# Nanobody variants against a bacterial iron-sulfur cluster repair di-iron protein

Target sequence: MKKRATQTLEEEHHIIQKVVGVMAILVEDLDKGKKPEVGILRNLVEFMQVFADKCHHGKEESILFPLLESKGVPVNGCPLGILIHEHQNGRKLVAELGEATEAYVEGKPEGHNLLRTSLQGLVNLYPNHIWKEDYLLFPMTDKILNEEEQQDLVEKFELVERTIGLDVHHRFEQLAATLAEK

Starting nanobody: EVQLVESGGGLVQPGGSLTLSCAASGFTVSGRLMAWYRQAPGKKRELVAGIMERNLTPRMDSVKGRFTISRDNAKNSVYLQMNSLRAEDTAVYYCATHEDPDSNNMRPEDFDLWGQGTLVTVSS

Modelled complex:
Amino acid sequence: MKKRATQTLEEEHHIIQKVVGVMAILVEDLDKGKKPEVGILRNLVEFMQVFADKCHHGKEESILFPLLESKGVPVNGCPLGILIHEHQNGRKLVAELGEATEAYVEGKPEGHNLLRTSLQGLVNLYPNHIWKEDYLLFPMTDKILNEEEQQDLVEKFELVERTIGLDVHHRFEQLAATLAEK
Amino acid sequence: EVQLVESGGGLVQPGGSLTLSCAASGFTVSGRLMAWYRQAPGKKRELVAGIMERNLTPRMDSVKGRFTISRDNAKNSVYLQMNSLRAEDTAVYYCATHEDPDSNNMRPEDFDLWGQGTLVTVSS
């Protein structure tokens, strides 16, 4: 049996959840007065912007969601409308984390609180968001799409990865593994 | 012998609280994906809350703010604290995990170790 497109997305969710777990640890560290490494913070921002958003959400928003809409799933209703809104909220939180990281590095007095707030926002958003996709969206997708349609999605997802760079996807998988070991 | 055993269910009035326990034997709960599901009469089993590695705890929107999942590694147990209970929370509650300790998939069909369930009835 060939891997479904939804399995590809689920595997990416596992990687994203490991990184979100690191963010949860950093929130605890900040509350204890420990200073996160700047390199880790910058790596988290880059991971969320490229792997989680450009690649993963790009596959969903540019390929999966339009296909589901063509099958009768409304884009402006449940569940797709809610998921798109959460993608937008996630982008805002990642941008805020990036700004907070640089304020923190510059030693600005608000940097600690901005960093904690943006990290906590992502820790609150992503586990529930990923759960809705894994529990609700992907089972619905598997019911609606046949095997040939799933394989067509896999091919389109591979094109997205080649456009971003095959080394990039693999590099961020390794980065996530390294971050989770800390 | 691998087992999950739920307890703590019962009859409670609306607005009340219950704590459900899930005791594991034959494996450790530490670091595993553990989940609580529920099944109301005539309905499909649904995921209520999960606890993952690094203590990430996804929950249903309908129980967010009311239900909290936690893990006690010393007692090899997982708990579901249920507050502000409503009639629609009436269900049999099940604890579940994967046989594969490295699995983190939340799809219902991928959970293959289940307890027998504990009944929660919310009624005046």

The site on this di-iron protein is mostly helical, with nonpolar and aromatic residues (Val20, Pro127, Trp131, Tyr135) among charged ones (Glu10, Lys18, Lys132, Asp142). All structures and binding outcomes here are computed, not measured.

Each variant is built on the parent, the best design so far. Numbering is sequential along each chain, and residues are the nanobody's unless marked as the target's.

## 1. Asn104 to Ser, Arg107 to Ala

In CDR3, Asn104 touches target His14, while Arg107 hydrogen-bonds to target Thr6 and forms salt bridges with target Glu10 and Asp142. How does this variant stack up against the parent?

Prediction: Far behind, with no reliable binding arrangement. Losing the salt bridges is a likely cause, though either change could contribute.

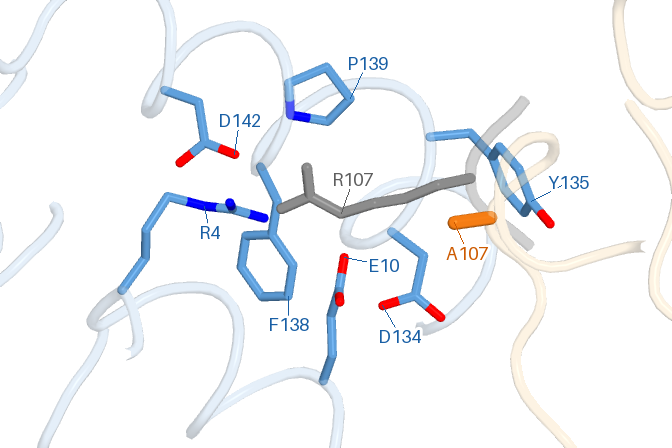
Arg107 (gray) to Ala (orange), with target residues including Glu10 and Asp142 in blue. Here and below, any dashes link polar atoms that lie close in one sampled model; the text counts only contacts that most of the models share.

## 2. Arg54 to Phe

Arg54 in CDR2 lies against target Gly21 and Ile25 and hydrogen-bonds to the backbone of target Ala180. Is phenylalanine a favourable change?

Prediction: Yes, and this becomes the parent. Phe54 keeps the packing without the hydrogen bond, and Glu53 gains a salt bridge to target Lys18. An uncharged ring may suit this nonpolar patch better.

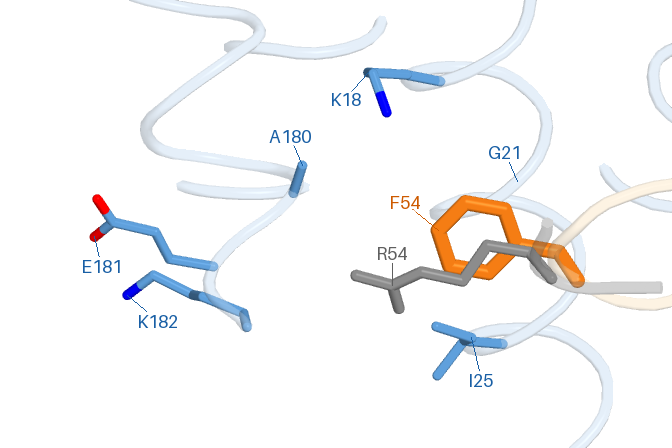
Arg54 to Phe, with target Lys18, Gly21, Ile25 and Ala180.

## 3. Gly50 to Ile

Gly50 in CDR2 grazes target Trp131. Does isoleucine make the nanobody stickier?

Prediction: No, far less sticky, and no dependable complex emerges. There is probably no room for a branched side chain beside the target's ring.

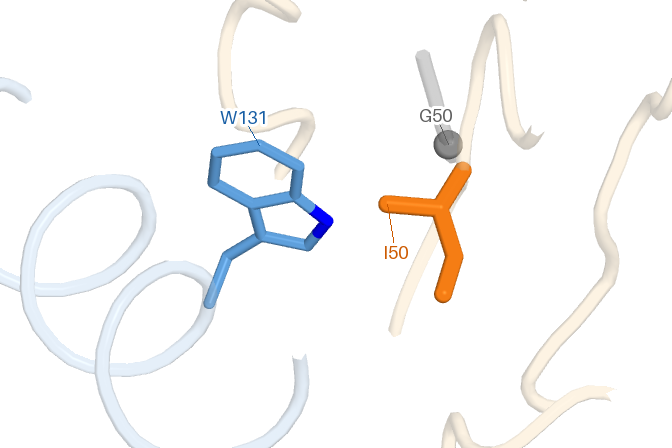
Gly50 to Ile, with target Trp131.

## 4. Arg107 to Gly

Arg107 pairs with target Glu10 and Asp142. Where does glycine leave the variant relative to the parent?

Prediction: Behind it. Gly107 only brushes target Asp134, and the missing charge pairs probably explain the drop.

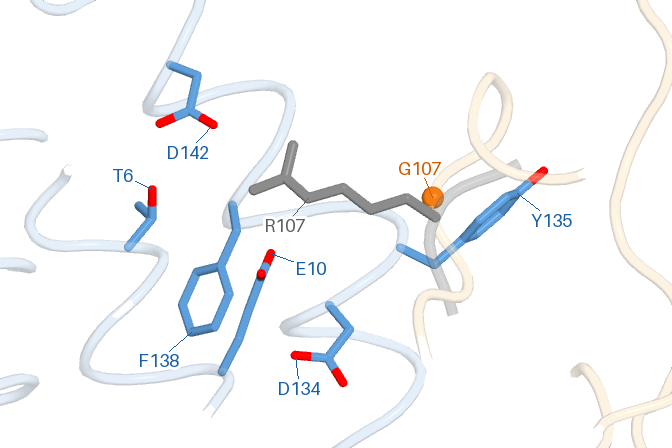
Arg107 to Gly, with target Glu10, Asp134 and Asp142.

## 5. Leu56 to Gln, Arg59 to Leu

In CDR2, Leu56 rests on target Val20 and Pro127, and the Arg59 backbone hydrogen-bonds to target Asn128. Do these changes favour binding?

Prediction: No, they are unfavourable. Leu59 keeps the backbone bond, and Gln56 still meets target Pro127 but loses target Val20. A polar amide may suit that surface poorly, although its effect is not isolated.

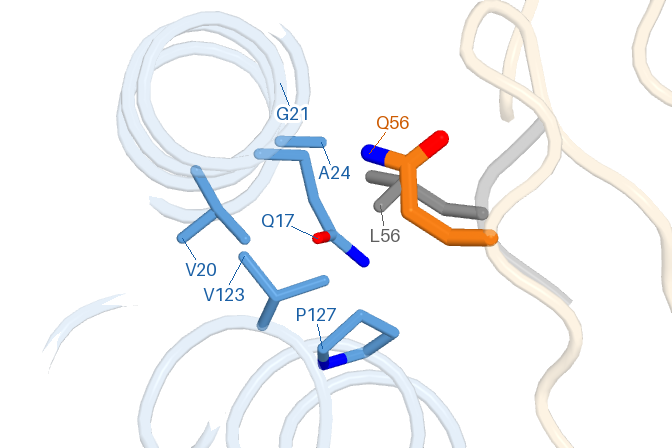
Leu56 to Gln, with target Val20 and Pro127.

## 6. Arg107 to Asn

Arg107 reaches the carboxylates of target Glu10 and Asp142. Does asparagine give a tighter hold?

Prediction: No, a much weaker one, without a trustworthy pose. Short, neutral asparagine cannot form salt bridges, which probably matters. The contacts do not explain why it fares worse than glycine.

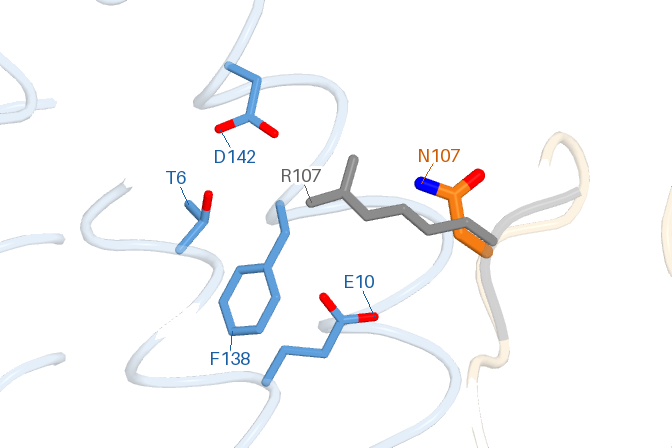
Arg107 to Asn, with target Glu10 and Asp142.

## 7. Met52 to His, Glu53 to Ser

In CDR2, Met52 contacts target Gln17, and Glu53 pairs with target Lys18. How does this variant compare with the parent?

Prediction: Far behind, and its placement on the target is uncertain. The lost negative charge, a poorly fitting histidine ring, or both could be responsible.

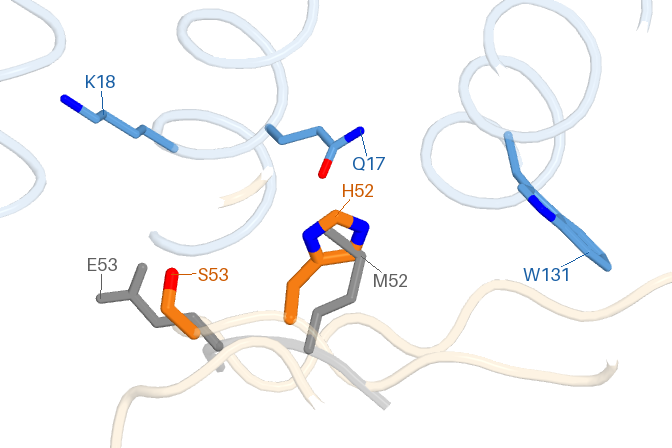
Met52 to His and Glu53 to Ser, with target Gln17 and Lys18.

## 8. Met52 to Lys, Pro58 to Phe

Met52 meets target Gln17, while Pro58 in CDR2 sits against target Pro127 and Trp131. Is this pair of changes favourable?

Prediction: About neutral, so the parent stays. Lys52 retains target Gln17, perhaps because it is flexible like methionine. Phe58 keeps target Trp131 and trades target Pro127 for target Asn128.

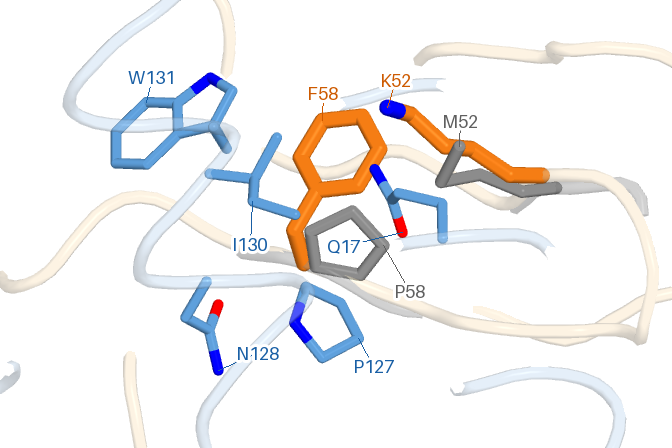
Met52 to Lys and Pro58 to Phe, with target Gln17, Pro127, Asn128 and Trp131.

## 9. Pro58 to Leu

Pro58 nestles against target Pro127 and Trp131. Is the nanobody stickier with leucine?

Prediction: No, less sticky. Leu58 keeps both contacts and adds target Asn128, but framework Leu47 loses its packing and backbone hydrogen bond with target Tyr135. Leucine may shift how the nanobody sits.

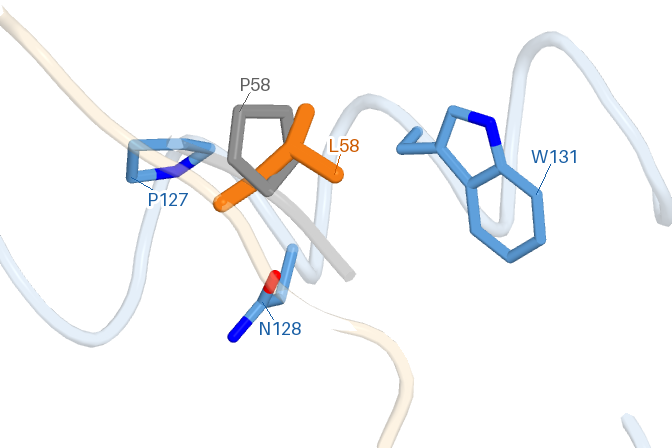
Pro58 to Leu, with target Pro127, Asn128 and Trp131.

## 10. Asn105 to Gly, Pro108 to Leu

In CDR3, Asn105 has no consistent target contact, and Pro108 leans on target Tyr135. How does this variant rank against the parent?

Prediction: Ahead, and both changes carry forward. Gly105 makes no lasting contact and Leu108 only skims target Tyr135, but framework Tyr37 now packs against that ring. Leu56 gains target Gly21, and Pro58 target Asn128. A more flexible loop may let the surrounding surface settle closer.

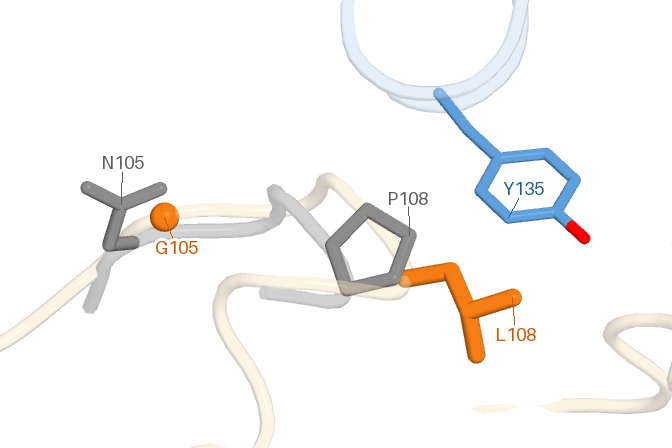
Asn105 to Gly and Pro108 to Leu, with target Tyr135.

## 11. Leu108 to Tyr

Leu108 lightly contacts target Tyr135. Would tyrosine favour binding?

Prediction: It is roughly neutral, and the parent is kept. Tyr108 finds no stable partner on the target, suggesting that this side chain contributes little directly.

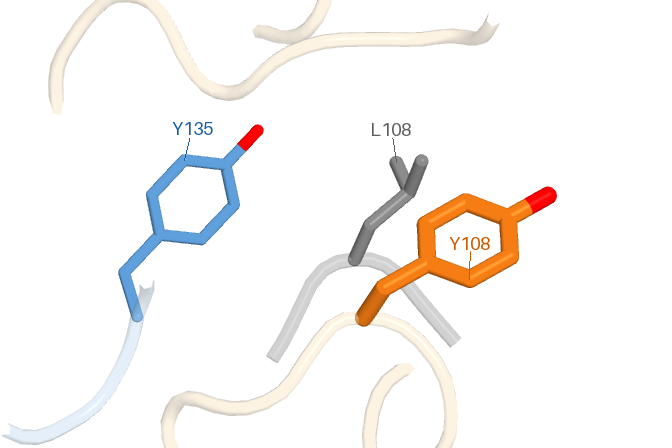
Leu108 to Tyr, with target Tyr135.

## 12. Met52 to Thr, Leu108 to Phe

Met52 lies against target Gln17, and Leu108 grazes target Tyr135. Do these changes make the nanobody stickier?

Prediction: Yes, and this becomes the parent. Thr52 only brushes target Gln17, and Phe108 has no persistent contact. However, Glu53 now hydrogen-bonds to target His14, and Phe54 leaves target Gly21 and Ile25 for that histidine. The gain may come from this CDR2 rearrangement, but neither change can be credited alone.

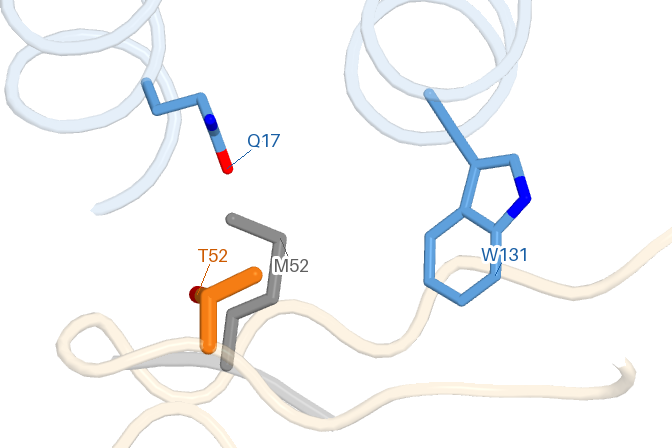
Met52 to Thr, with target Gln17 and Trp131.

## 13. Asn104 to Ser, Arg107 to Lys

Asn104 hydrogen-bonds to target His14. Arg107 bridges target Glu10 and Asp142 and rests on target Phe138 and Pro139. How does this variant measure up?

Prediction: Behind the parent. Ser104 loses contact, and Lys107 keeps only target Glu10. Phe108 replaces Leu47 on target Tyr135, while Met106 leaves target Trp131. Positive charge alone may not replace arginine's broad guanidinium group, though the serine could also matter.

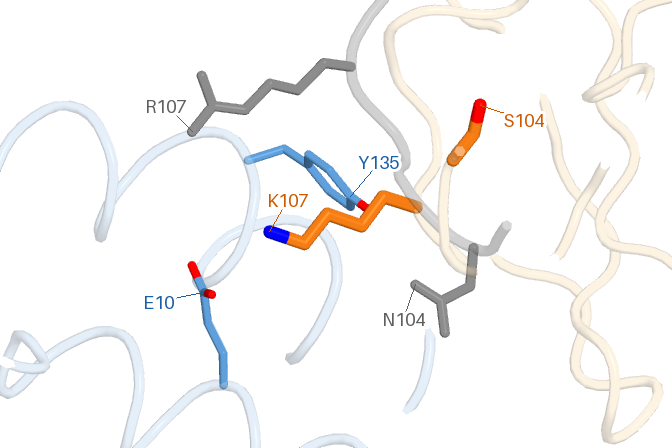
Asn104 to Ser and Arg107 to Lys, with target Glu10 and Tyr135 and the parent overlaid on the variant's pose.

## 14. Leu56 to Asp, Thr57 to Asp

Leu56 covers target Gln17, Val20, Gly21 and Pro127, whereas Thr57 has no regular contact. Are two aspartates favourable here?

Prediction: No, strongly unfavourable, with no convincing complex. Burying a charge on the largely nonpolar patch under Leu56 is probably costly, and Asp57 may add to the penalty.

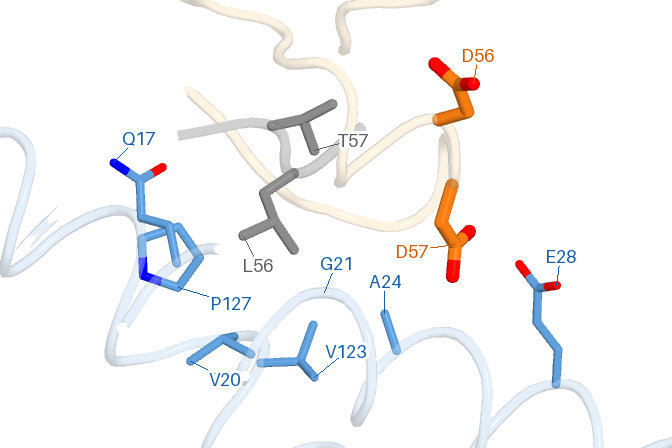
Leu56 to Asp and Thr57 to Asp, overlaid on the parent's pose, with target Gln17, Val20, Gly21 and Pro127.

## 15. Gly50 to Asn, Phe54 to Leu

Gly50 just reaches target Trp131, and Phe54 spans target His14, Gln17 and Lys18. Does this variant stick more tightly?

Prediction: No, much less tightly. Asn50 still only grazes target Trp131, and Leu54 contacts target Lys18 and Gly21. Glu53 loses target His14, and Met106 loses target Trp131. Crowding at position 50 would fit the isoleucine result, but removing the Phe54 ring may also hurt.

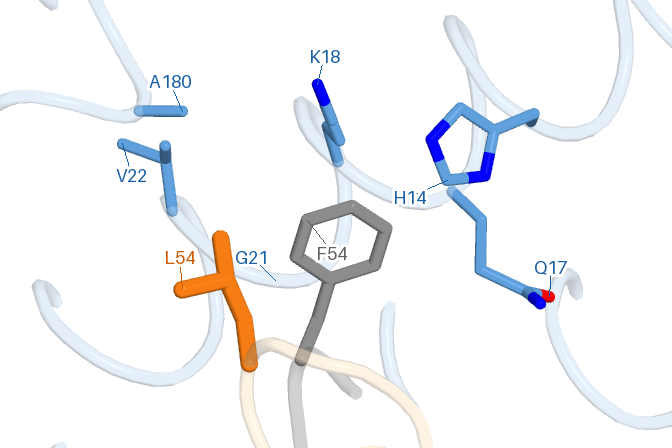
Phe54 to Leu, with target His14, Gln17, Lys18 and Gly21.

## 16. Thr52 to Ser, Phe54 to Tyr

Thr52 skims target Gln17, and Phe54 lies across target His14, Gln17 and Lys18. Where does this variant stand against the parent?

Prediction: Far behind. Both positions keep their contacts, Tyr54 adds a hydrogen bond to target His14, and Arg107 loses target Phe138. These modest differences do not explain so large a drop.

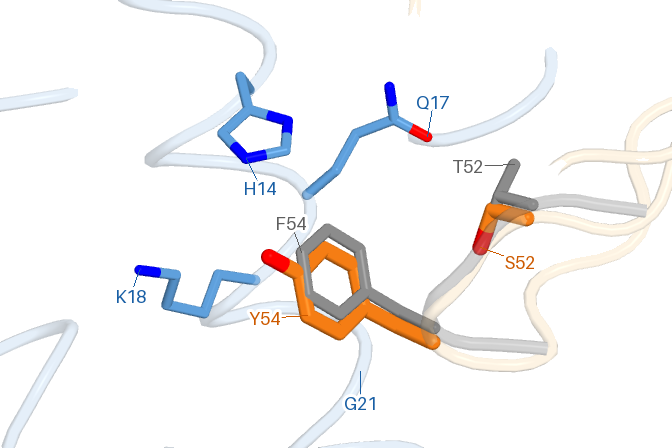
Thr52 to Ser and Phe54 to Tyr, with target His14, Gln17 and Lys18.

## What this target wants from a binder

The best design overall is variant 12: EVQLVESGGGLVQPGGSLTLSCAASGFTVSGRLMAWYRQAPGKKRELVAGITEFNLTPRMDSVKGRFTISRDNAKNSVYLQMNSLRAEDTAVYYCATHEDPDSNGMRFEDFDLWGQGTLVTVSS

It differs from the start at Thr52, Phe54, Gly105 and Phe108, and is predicted to bind far better, with a confidently modelled interface.

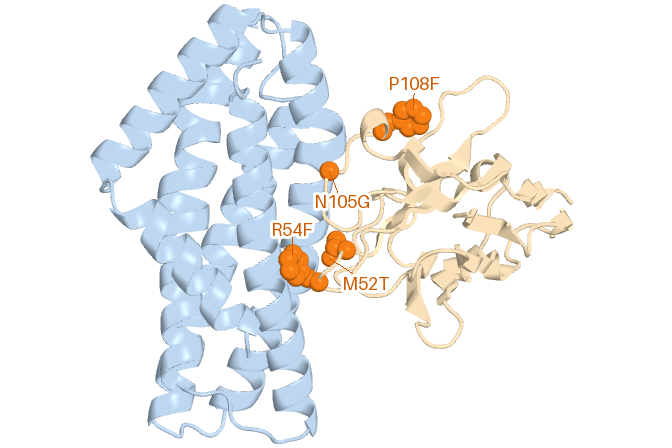
The final complex, with the target pale blue, the nanobody pale orange and side chains that differ from the start as orange spheres.

The predictions favour arginine at 107 between target Glu10 and Asp142, phenylalanine at 54, nonpolar leucine at 56 over target Val20 and Pro127, and tiny glycine at 50. Glu53 and Asn104 supply hydrogen bonds to target His14, and Asp61 pairs with target Lys132. Between them, Tyr37, Leu47, Pro58 and Met106 cover target Trp131 and Tyr135.

Positions 52 and 108 accept several side chains, and the gains involving them appear indirect. The predictions argue against shortening Arg107, adding bulk at 50, or putting leucine at 58. On the less direct evidence of paired changes, they also disfavour polar or acidic residues at 56, and leucine or tyrosine at 54.